Tuning an antibody Fv against a Streptomyces carrier domain-containing protein

The target, a carrier domain-containing protein from an unclassified Streptomyces: MSVSKQAFTDERAPYDEFMKELWAEVLGVEIDYDRGFLDNGGDSFRAVQIVNRVFEETGKEIDYLDVLEAQSPGALSRLLASAPSGR

The starting Fv: VH: QVQLKESGPGLVAPSQSLSITCTVSGFSLSTRSVHWVRQPPGKGLEWLGIILDDGLTFYDSALMSRLSISKDNSKSQVFLKMNSLQSTDTAMYYCASLPGFGRVDDDYWGQGTLVTVSA VL: DVLMTQTPLSLPVSLGDQASISCRSSQILSYGNSNIFLEWYLQKPGQSPKLLIYKASNRASGVPDRFSGSGSGTDFTLKISGVEAEDLGVYYCFQSFRPSLTFGGGTQLEIK

Co-folded model of the target and the binder:
Amino acid sequence: MSVSKQAFTDERAPYDEFMKELWAEVLGVEIDYDRGFLDNGGDSFRAVQIVNRVFEETGKEIDYLDVLEAQSPGALSRLLASAPSGR
Amino acid sequence: QVQLKESGPGLVAPSQSLSITCTVSGFSLSTRSVHWVRQPPGKGLEWLGIILDDGLTFYDSALMSRLSISKDNSKSQVFLKMNSLQSTDTAMYYCASLPGFGRVDDDYWGQGTLVTVSA
Amino acid sequence: DVLMTQTPLSLPVSLGDQASISCRSSQILSYGNSNIFLEWYLQKPGQSPKLLIYKASNRASGVPDRFSGSGSGTDFTLKISGVEAEDLGVYYCFQSFRPSLTFGGGTQLEIK
Repeated sequence: MSVSKQAFTDERAPYDEFMKELWAEVLGVEIDYDRGFLDNGGDSFRAVQIVNRVFEETGKEIDYLDVLEAQSPGALSRLLASAPSGR
Repeated sequence: QVQLKESGPGLVAPSQSLSITCTVSGFSLSTRSVHWVRQPPGKGLEWLGIILDDGLTFYDSALMSRLSISKDNSKSQVFLKMNSLQSTDTAMYYCASLPGFGRVDDDYWGQGTLVTVSA
Repeated sequence: DVLMTQTPLSLPVSLGDQASISCRSSQILSYGNSNIFLEWYLQKPGQSPKLLIYKASNRASGVPDRFSGSGSGTDFTLKISGVEAEDLGVYYCFQSFRPSLTFGGGTQLEIK
């Protein structure tokens, strides 16, 4: 019982909390979690910061475009979950 | 109102280092980014780099091994340092606060300071 | 780096003419309707550059409405309806999307 609930929870959103906190830190504002990176006040340089921090914390590479086009922290979290480990 | 002013050495010998100070007034360096842009005589504008409000820096990829940008928020000063000068570094050097990052829609430029690298 | 190509390099006009300047980027600069990382600057003789247009189509404060910007993706245009003497100088496009940030090569607007 507890094993199946735990496994189910672990597969849902492994990077959601990480991504929400990261956006808040980099953008320096309270994040509307239903809006995209640019709509929360992001820009190209803050997108580069996100990419760098993601690599530092997870070893995964995402493109600046993935950050700029993200429609929510959750969307980018899901993209990160499927991203390959990079250099 | 808002002003930026560059102060540089004027004439510099080849292989030496360039140091330029940008003094700003009318805004805080903790809330706005500052770009460095140069223009060789008779030529176009060339972006050199930026220092963000939080102190993060980005540089032109071709020049980044020779460039350093720093600032002192309390003195309202931004500093450009460029090593290993050559005659092709002769240019008017500007500091500027520019839009294009989703946060601001106005621009302010210094008058520029001419730096000549004698051959 | 994002390459910015401006055409023409020189644009001779008569006062009162319409003028059109093209800027093309090697990468997409537009994301949705309002997230466009393309600016236009004018440098009048002997002066520092000054913003004309931000986000491809928004006029900066104090810029006359004879200036209009358009475009998306990789293809951008600045138009001047009814060129006046104060419009003479060099026009630069600038991409603010990806470091290294880059200017176009410039277009000199001059009286023929």

The site was mostly helical, with target F45 at its center. In the starting model, heavy I50, L52, F58 and F101 and light P99 and L101 gathered around that ring. On one side, heavy D53 and D54 formed salt bridges with target R46, while heavy L56 and F58 covered target Q49 and V48. On the other, the light chain lay against target L38, L65, L68 and E69, and its CDR-L3 backbone hydrogen bonded to target S44.

All structures and binding effects here were computed, and none was measured. Antibody residues are marked heavy or light, and numbering is sequential along each chain.

The first variant, heavy F101->Q + heavy R103->N + light L101->V, left the modelled interface about level with the start. Heavy F101 had rested against target D43 and F45, whereas glutamine only grazed D43. Asparagine removed a positive charge near target R46 but found no lasting contact, and valine still reached target F45. New hydrogen bonds appeared from CDR-L1, while light P99 lost its contact with target F45. Gains and losses may have cancelled, and the starting Fv remained the running best.

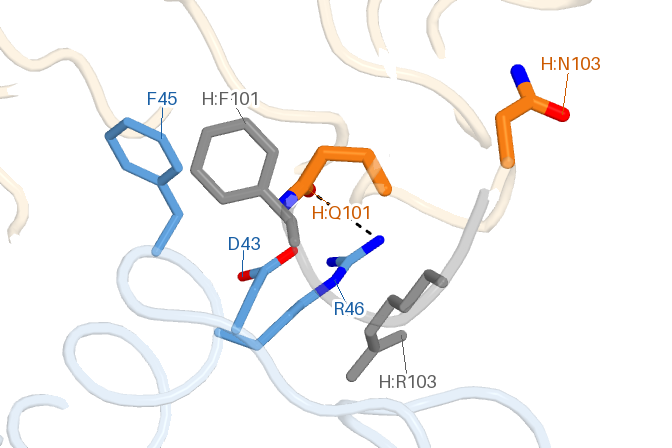
Heavy F101->Q + heavy R103->N near target D43, F45 and R46, with the old binder laid onto the new pose, old side chains gray, new ones orange and target residues blue. Here and below, any dashes link polar atoms that lie close in one sampled model; the text counts only contacts that most of the models share.

With heavy F58->R, the modelled interface deteriorated. The phenylalanine in CDR-H2 had covered target F45 and V48, a nonpolar patch that probably offers a charged group little in return for shedding its water. The variant could not be placed reliably, so the arginine's contacts are unknown, and the edit was dropped.

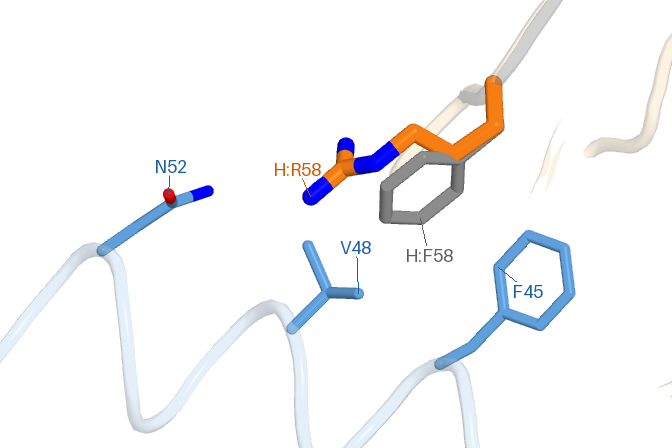
Heavy F58->R beside target F45, V48 and N52, with the variant laid onto the earlier pose.

Heavy D53->W, in the same loop, also made the modelled interface deteriorate. Aspartate had paired with target R46, and a bulky, neutral indole cannot form that salt bridge. Loss of the charge pair is a reasonable explanation, although no dependable pose emerged to check it against. The aspartate stayed.

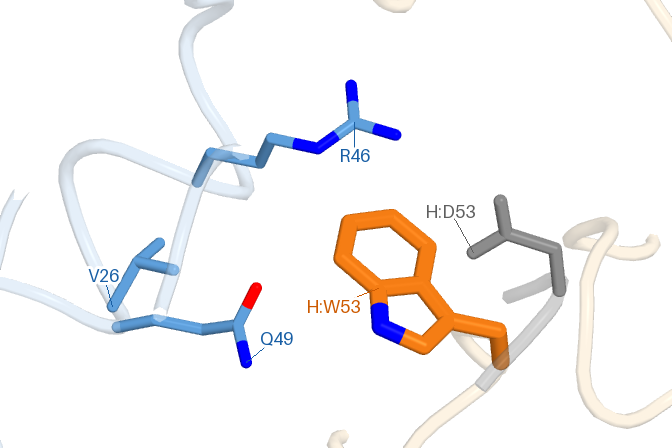
Heavy D53->W with target V26, R46 and Q49.

Light G32->S improved the modelled interface. The glycine in CDR-L1 had made no consistent contact, whereas serine sat against target L38 and hydrogen bonded to target D39. The pose shifted too: light Y31 reached target L68 and hydrogen bonded to target E69, and light N35 exchanged its packing against target L38 for a hydrogen bond to that residue's backbone. A small hydroxyl suits a neighboring carboxylate, but the benefit may have come as much from the reseated loop. This became the running best.

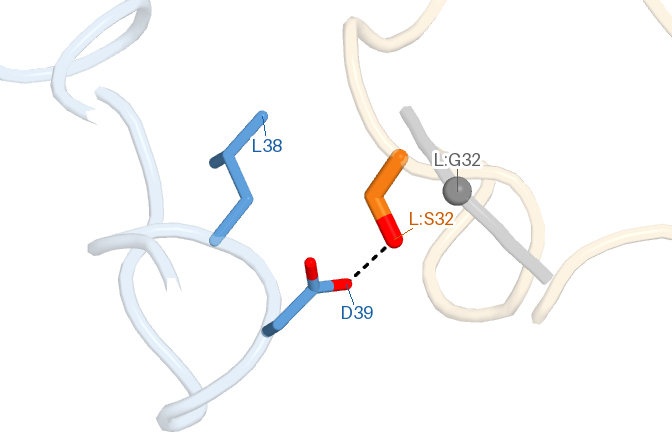
Light G32->S next to target L38 and D39, with the old binder laid onto the new pose.

Next came heavy F101->L + light Y31->R + light N35->G, and the modelled interface deteriorated sharply. Heavy F101 had by then been only brushing target G41 and D43, but light Y31 had lain across target L38, L68 and E69, and light N35 had bonded to the target backbone. Arginine might seem a natural partner for target E69, yet it would also face those leucines, and glycine has no side chain to bond with. With no trustworthy pose, the damage could not be assigned to one edit. None was kept.

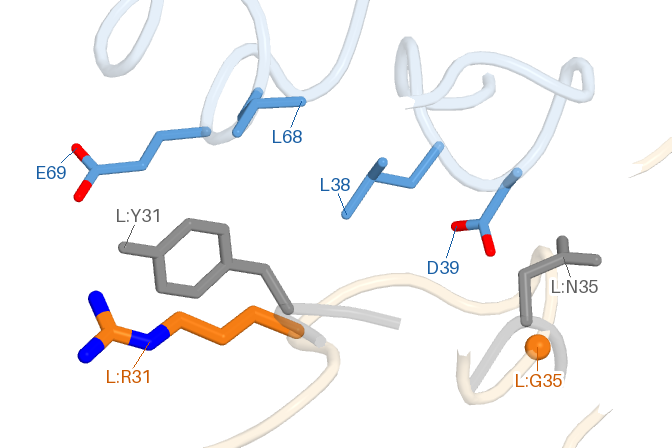
Light Y31->R + light N35->G near target L38, D39, L68 and E69, with the variant laid onto the earlier pose.

Heavy L56->F left the modelled interface essentially unchanged. Leucine had been touching target V48, and the ring lay against target Q49 instead. Elsewhere, framework residue heavy W47 met target F45 and light P99 met target S44. The added contacts brought no clear benefit, and the running best kept its leucine.

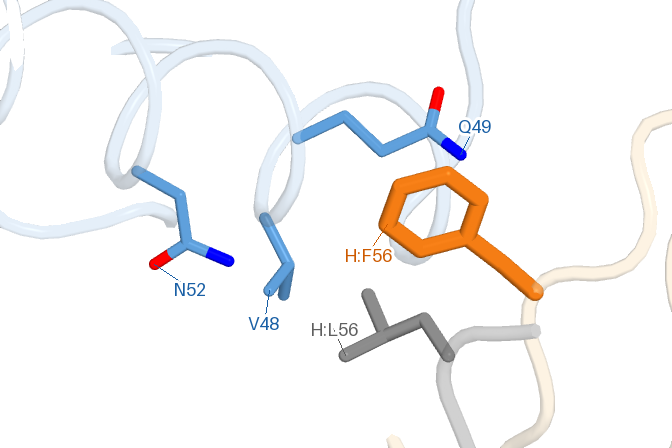
Heavy L56->F alongside target V48, Q49 and N52.

The combination heavy I50->V + heavy D54->L + heavy F101->A caused a large deterioration of the modelled interface. It shortened a side chain that touched target F45, removed the polar group bonded to target Q49, and deleted a ring at the edge of target G41 and D43. Less packing and a lost hydrogen bond could both have mattered, but the variant had no credible pose, and the edits were discarded together.

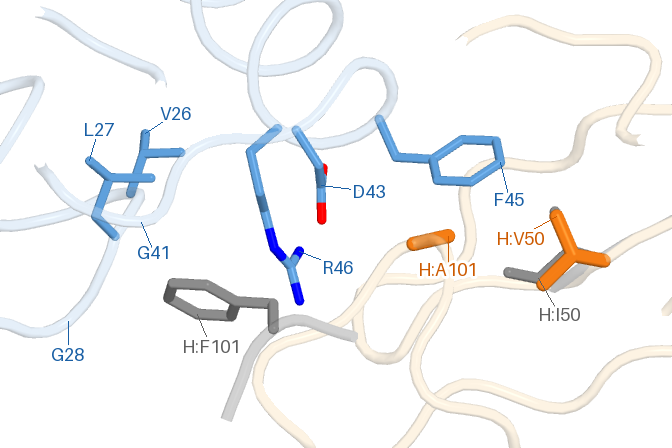
Heavy F101->A + heavy I50->V near target G41, D43, F45 and R46, with the variant laid onto the earlier pose.

After light Y31->L + light P99->Y, the modelled interface again deteriorated badly. Light Y31 had supplied packing and a hydrogen bond to target E69, which a leucine side chain cannot donate. Light P99 had only skimmed target S44, F45 and Y64, but proline restricts the backbone and may have shaped CDR-L3, and tyrosine needs much more room. The pose was too uncertain to separate these possibilities, and the pair was set aside.

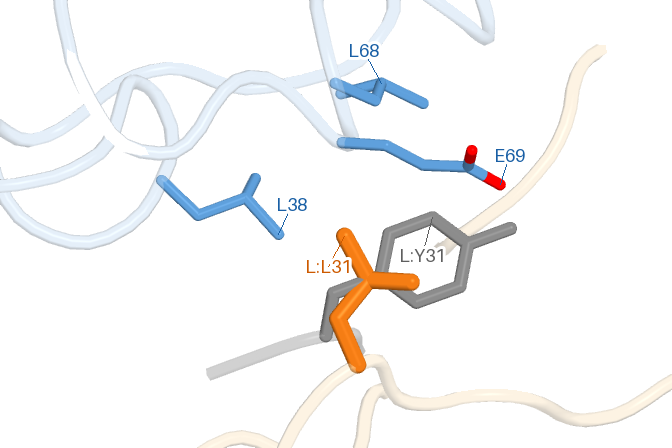
Light Y31->L with target L38, L68 and E69.

Heavy F101->Y made no real difference to the modelled interface. Tyrosine settled against target D43 and F45, where phenylalanine had made only glancing contact with target G41 and D43. This CDR-H3 position apparently tolerated a hydroxyl without profiting from it, and phenylalanine was retained.

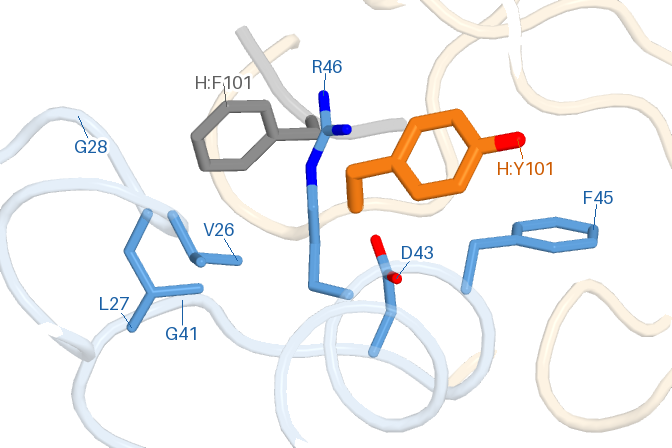
Heavy F101->Y among target residues including G41, D43, F45 and R46.

With heavy L56->F + light S96->T + light F97->L, the modelled interface improved. Heavy F56 again met target Q49 in place of V48. In CDR-L3, light T96 made a backbone hydrogen bond to target S44, which serine had hardly reached. Light L97 gave up the ring's contacts with target L38 and L68, kept the backbone bond to target S44 and added one to target Y64.

The pose moved, bringing heavy W47, L52 and F101 against target F45, R46 and L38, respectively. Light Y31 left target L68, and light S32 lost its contacts with target L38 and D39. The smaller residue at light 97 may have let the Fv settle differently, but this variant isolated no single cause. All three edits entered the running best.

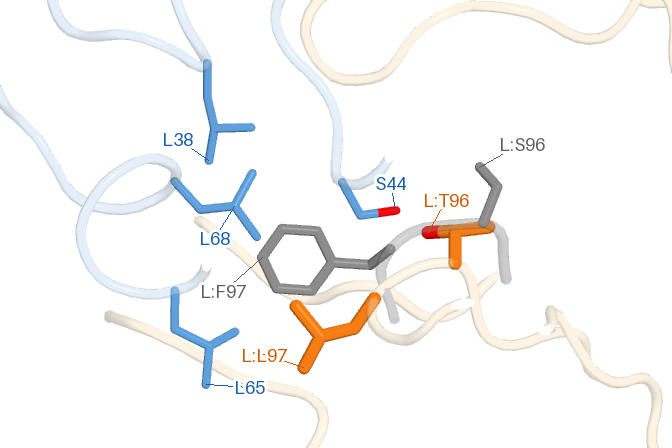
Light F97->L + light S96->T beside target L38, S44, L65 and L68.

Light Y31->L was then tried alone, and the modelled interface improved. Tyrosine had been lying against target L65 and E69, by now without its hydrogen bond, and leucine lay against target L68 and E69. A branched nonpolar side chain plausibly fitted this leucine-rich surface better. The earlier deterioration with this edit could therefore have come from light P99->Y, or from a pose in which the tyrosine hydroxyl still had a job. Light L31 was carried forward.

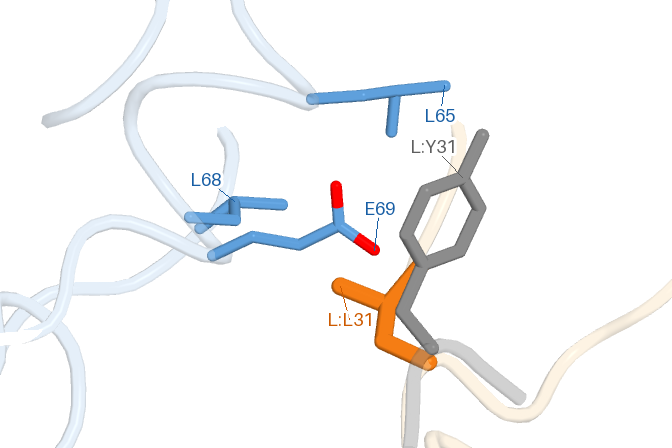
Light Y31->L with target L65, L68 and E69.

The reversion light T96->S left the modelled interface much as it was. The backbone bond from this position to target S44 faded to a faint touch, and light L97 lost its bond to target Y64. Neither bond, nor the threonine methyl group, seemed essential in this setting. Threonine stayed in the running best.

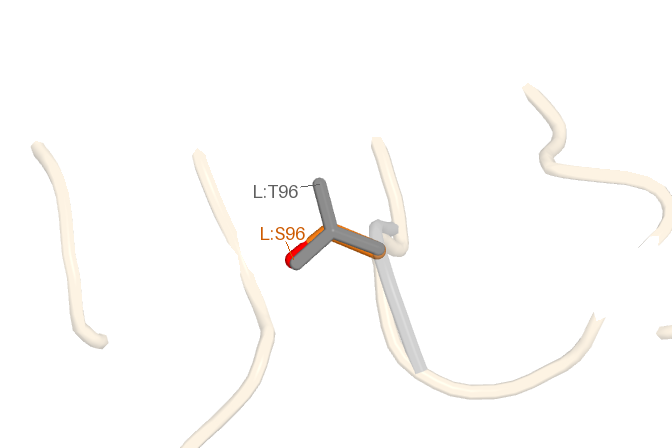
Light T96->S, with no target residue near enough to be drawn.

Heavy D54->N + light N33->S brought an improvement in the modelled interface. Heavy N54 kept the hydrogen bond to target Q49 and added one to the backbone of target V26. An amide can donate to a backbone carbonyl, which a charged aspartate cannot. Heavy F56 also gained target V48, and heavy R103 lay against target R46 and bonded to the backbone of target L27, while light L97 lost its bond to target Y64. Light 33 had no persistent contact before or after, so the heavy edit is the likelier cause, though it was not tested alone. Both were kept.

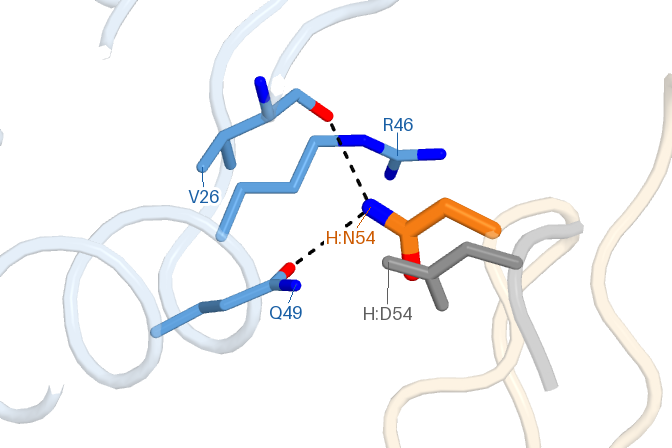
Heavy D54->N near target V26, R46 and Q49.

Another reversion, heavy F56->L, made the modelled interface deteriorate. Phenylalanine had spanned target V48 and Q49, while leucine reached only Q49. Heavy N54 also lost its bond to target V26, and the return of the bond between light L97 and target Y64 did not compensate. The ring had been neutral when first tried, so its value probably depended on the later pose and neighbors. It remained in the running best.

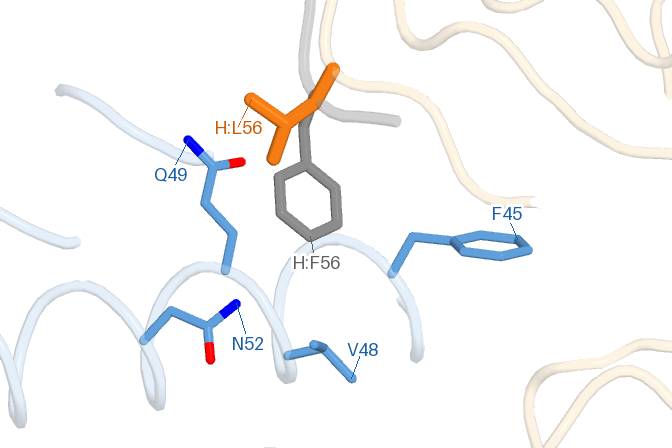
Heavy F56->L with target F45, V48, Q49 and N52.

Under light L97->Y, the modelled interface deteriorated severely. Tyrosine kept the contact with target L65 and added target L68, and light R98 came against target Y64. However, the backbone hydrogen bond from light 97 switched from target S44 to target Y64. Phenylalanine and leucine had both preserved the S44 bond, which suggests that the longer side chain displaced an important backbone anchor. Leucine was retained.

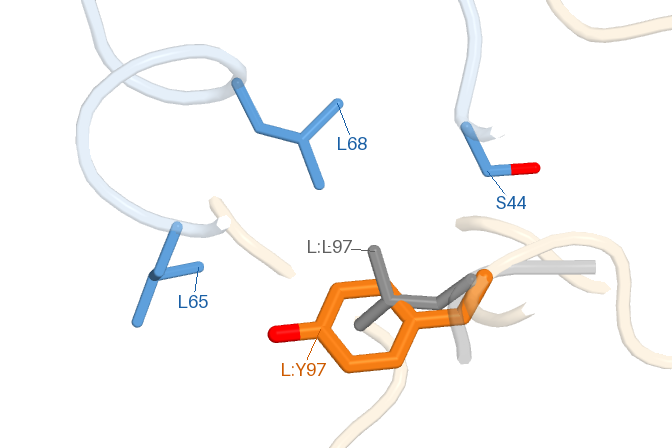
Light L97->Y beside target S44, L65 and L68.

Heavy L52->F + heavy F101->H produced a steep deterioration of the modelled interface. The new ring at heavy 52 touched target F45 and R46, just as leucine had. Histidine only grazed target L38 and G42, where phenylalanine had rested on L38, and heavy N54 lost its bond to target V26. Crowding in CDR-H2 and poorer nonpolar coverage from CDR-H3 are both plausible, though these modest contact changes do not fully explain so large a drop. Neither edit was adopted.

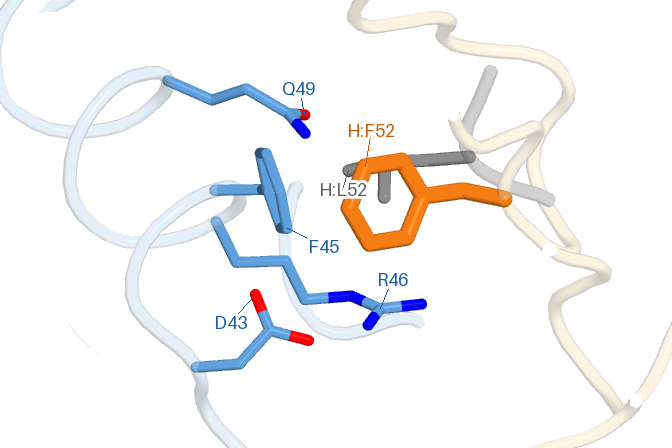
Heavy L52->F with target D43, F45, R46 and Q49.

The overall best carried heavy D54->N + heavy L56->F + light Y31->L + light G32->S + light N33->S + light S96->T + light F97->L. Its modelled interface was greatly improved over the start and was predicted with confidence.

Its sequence: VH: QVQLKESGPGLVAPSQSLSITCTVSGFSLSTRSVHWVRQPPGKGLEWLGIILDNGFTFYDSALMSRLSISKDNSKSQVFLKMNSLQSTDTAMYYCASLPGFGRVDDDYWGQGTLVTVSA VL: DVLMTQTPLSLPVSLGDQASISCRSSQILSLSSSNIFLEWYLQKPGQSPKLLIYKASNRASGVPDRFSGSGSGTDFTLKISGVEAEDLGVYYCFQTLRPSLTFGGGTQLEIK

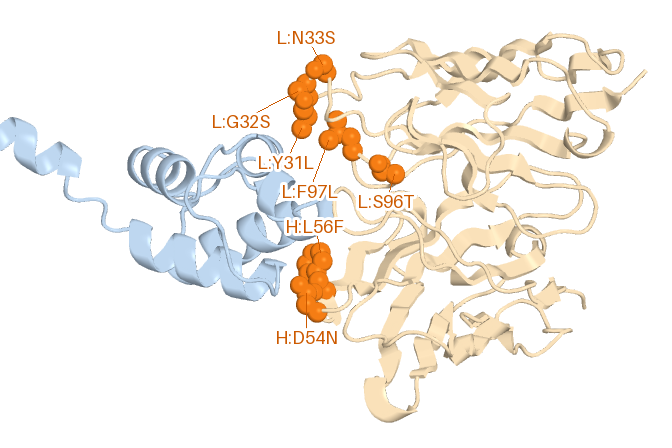
The whole final complex, with the target pale blue, the binder pale orange and side chains that differ from the start shown as orange spheres.

The predictions favored a nonpolar cradle for target F45, built from heavy W47, I50, L52 and F58 and light P99 and L101. Beside it, they favored an acid at heavy 53 for target R46, an amide at heavy 54 for target Q49 and the V26 backbone, and, in the final pose, an aromatic ring at heavy 56 across target V48 and Q49. Heavy R103 bonded to the backbone of target L27 and G41 despite the like charge of target R46, and heavy F101 joined light N35 and F37 over target L38.

On the light side, the models preferred leucines at light 31 and 97 against the helix bearing target L65 and L68, with the backbone of light 97 bonded to target S44. Serine at light 32 helped when introduced, although its direct contacts did not last. The predictions argued against arginine at heavy 58, tryptophan at heavy 53 and tyrosine at light 97. Bulkier residues at heavy 52 and light 99, and smaller ones at heavy 50 and light 35, were also suspect, though they were only tried alongside other edits.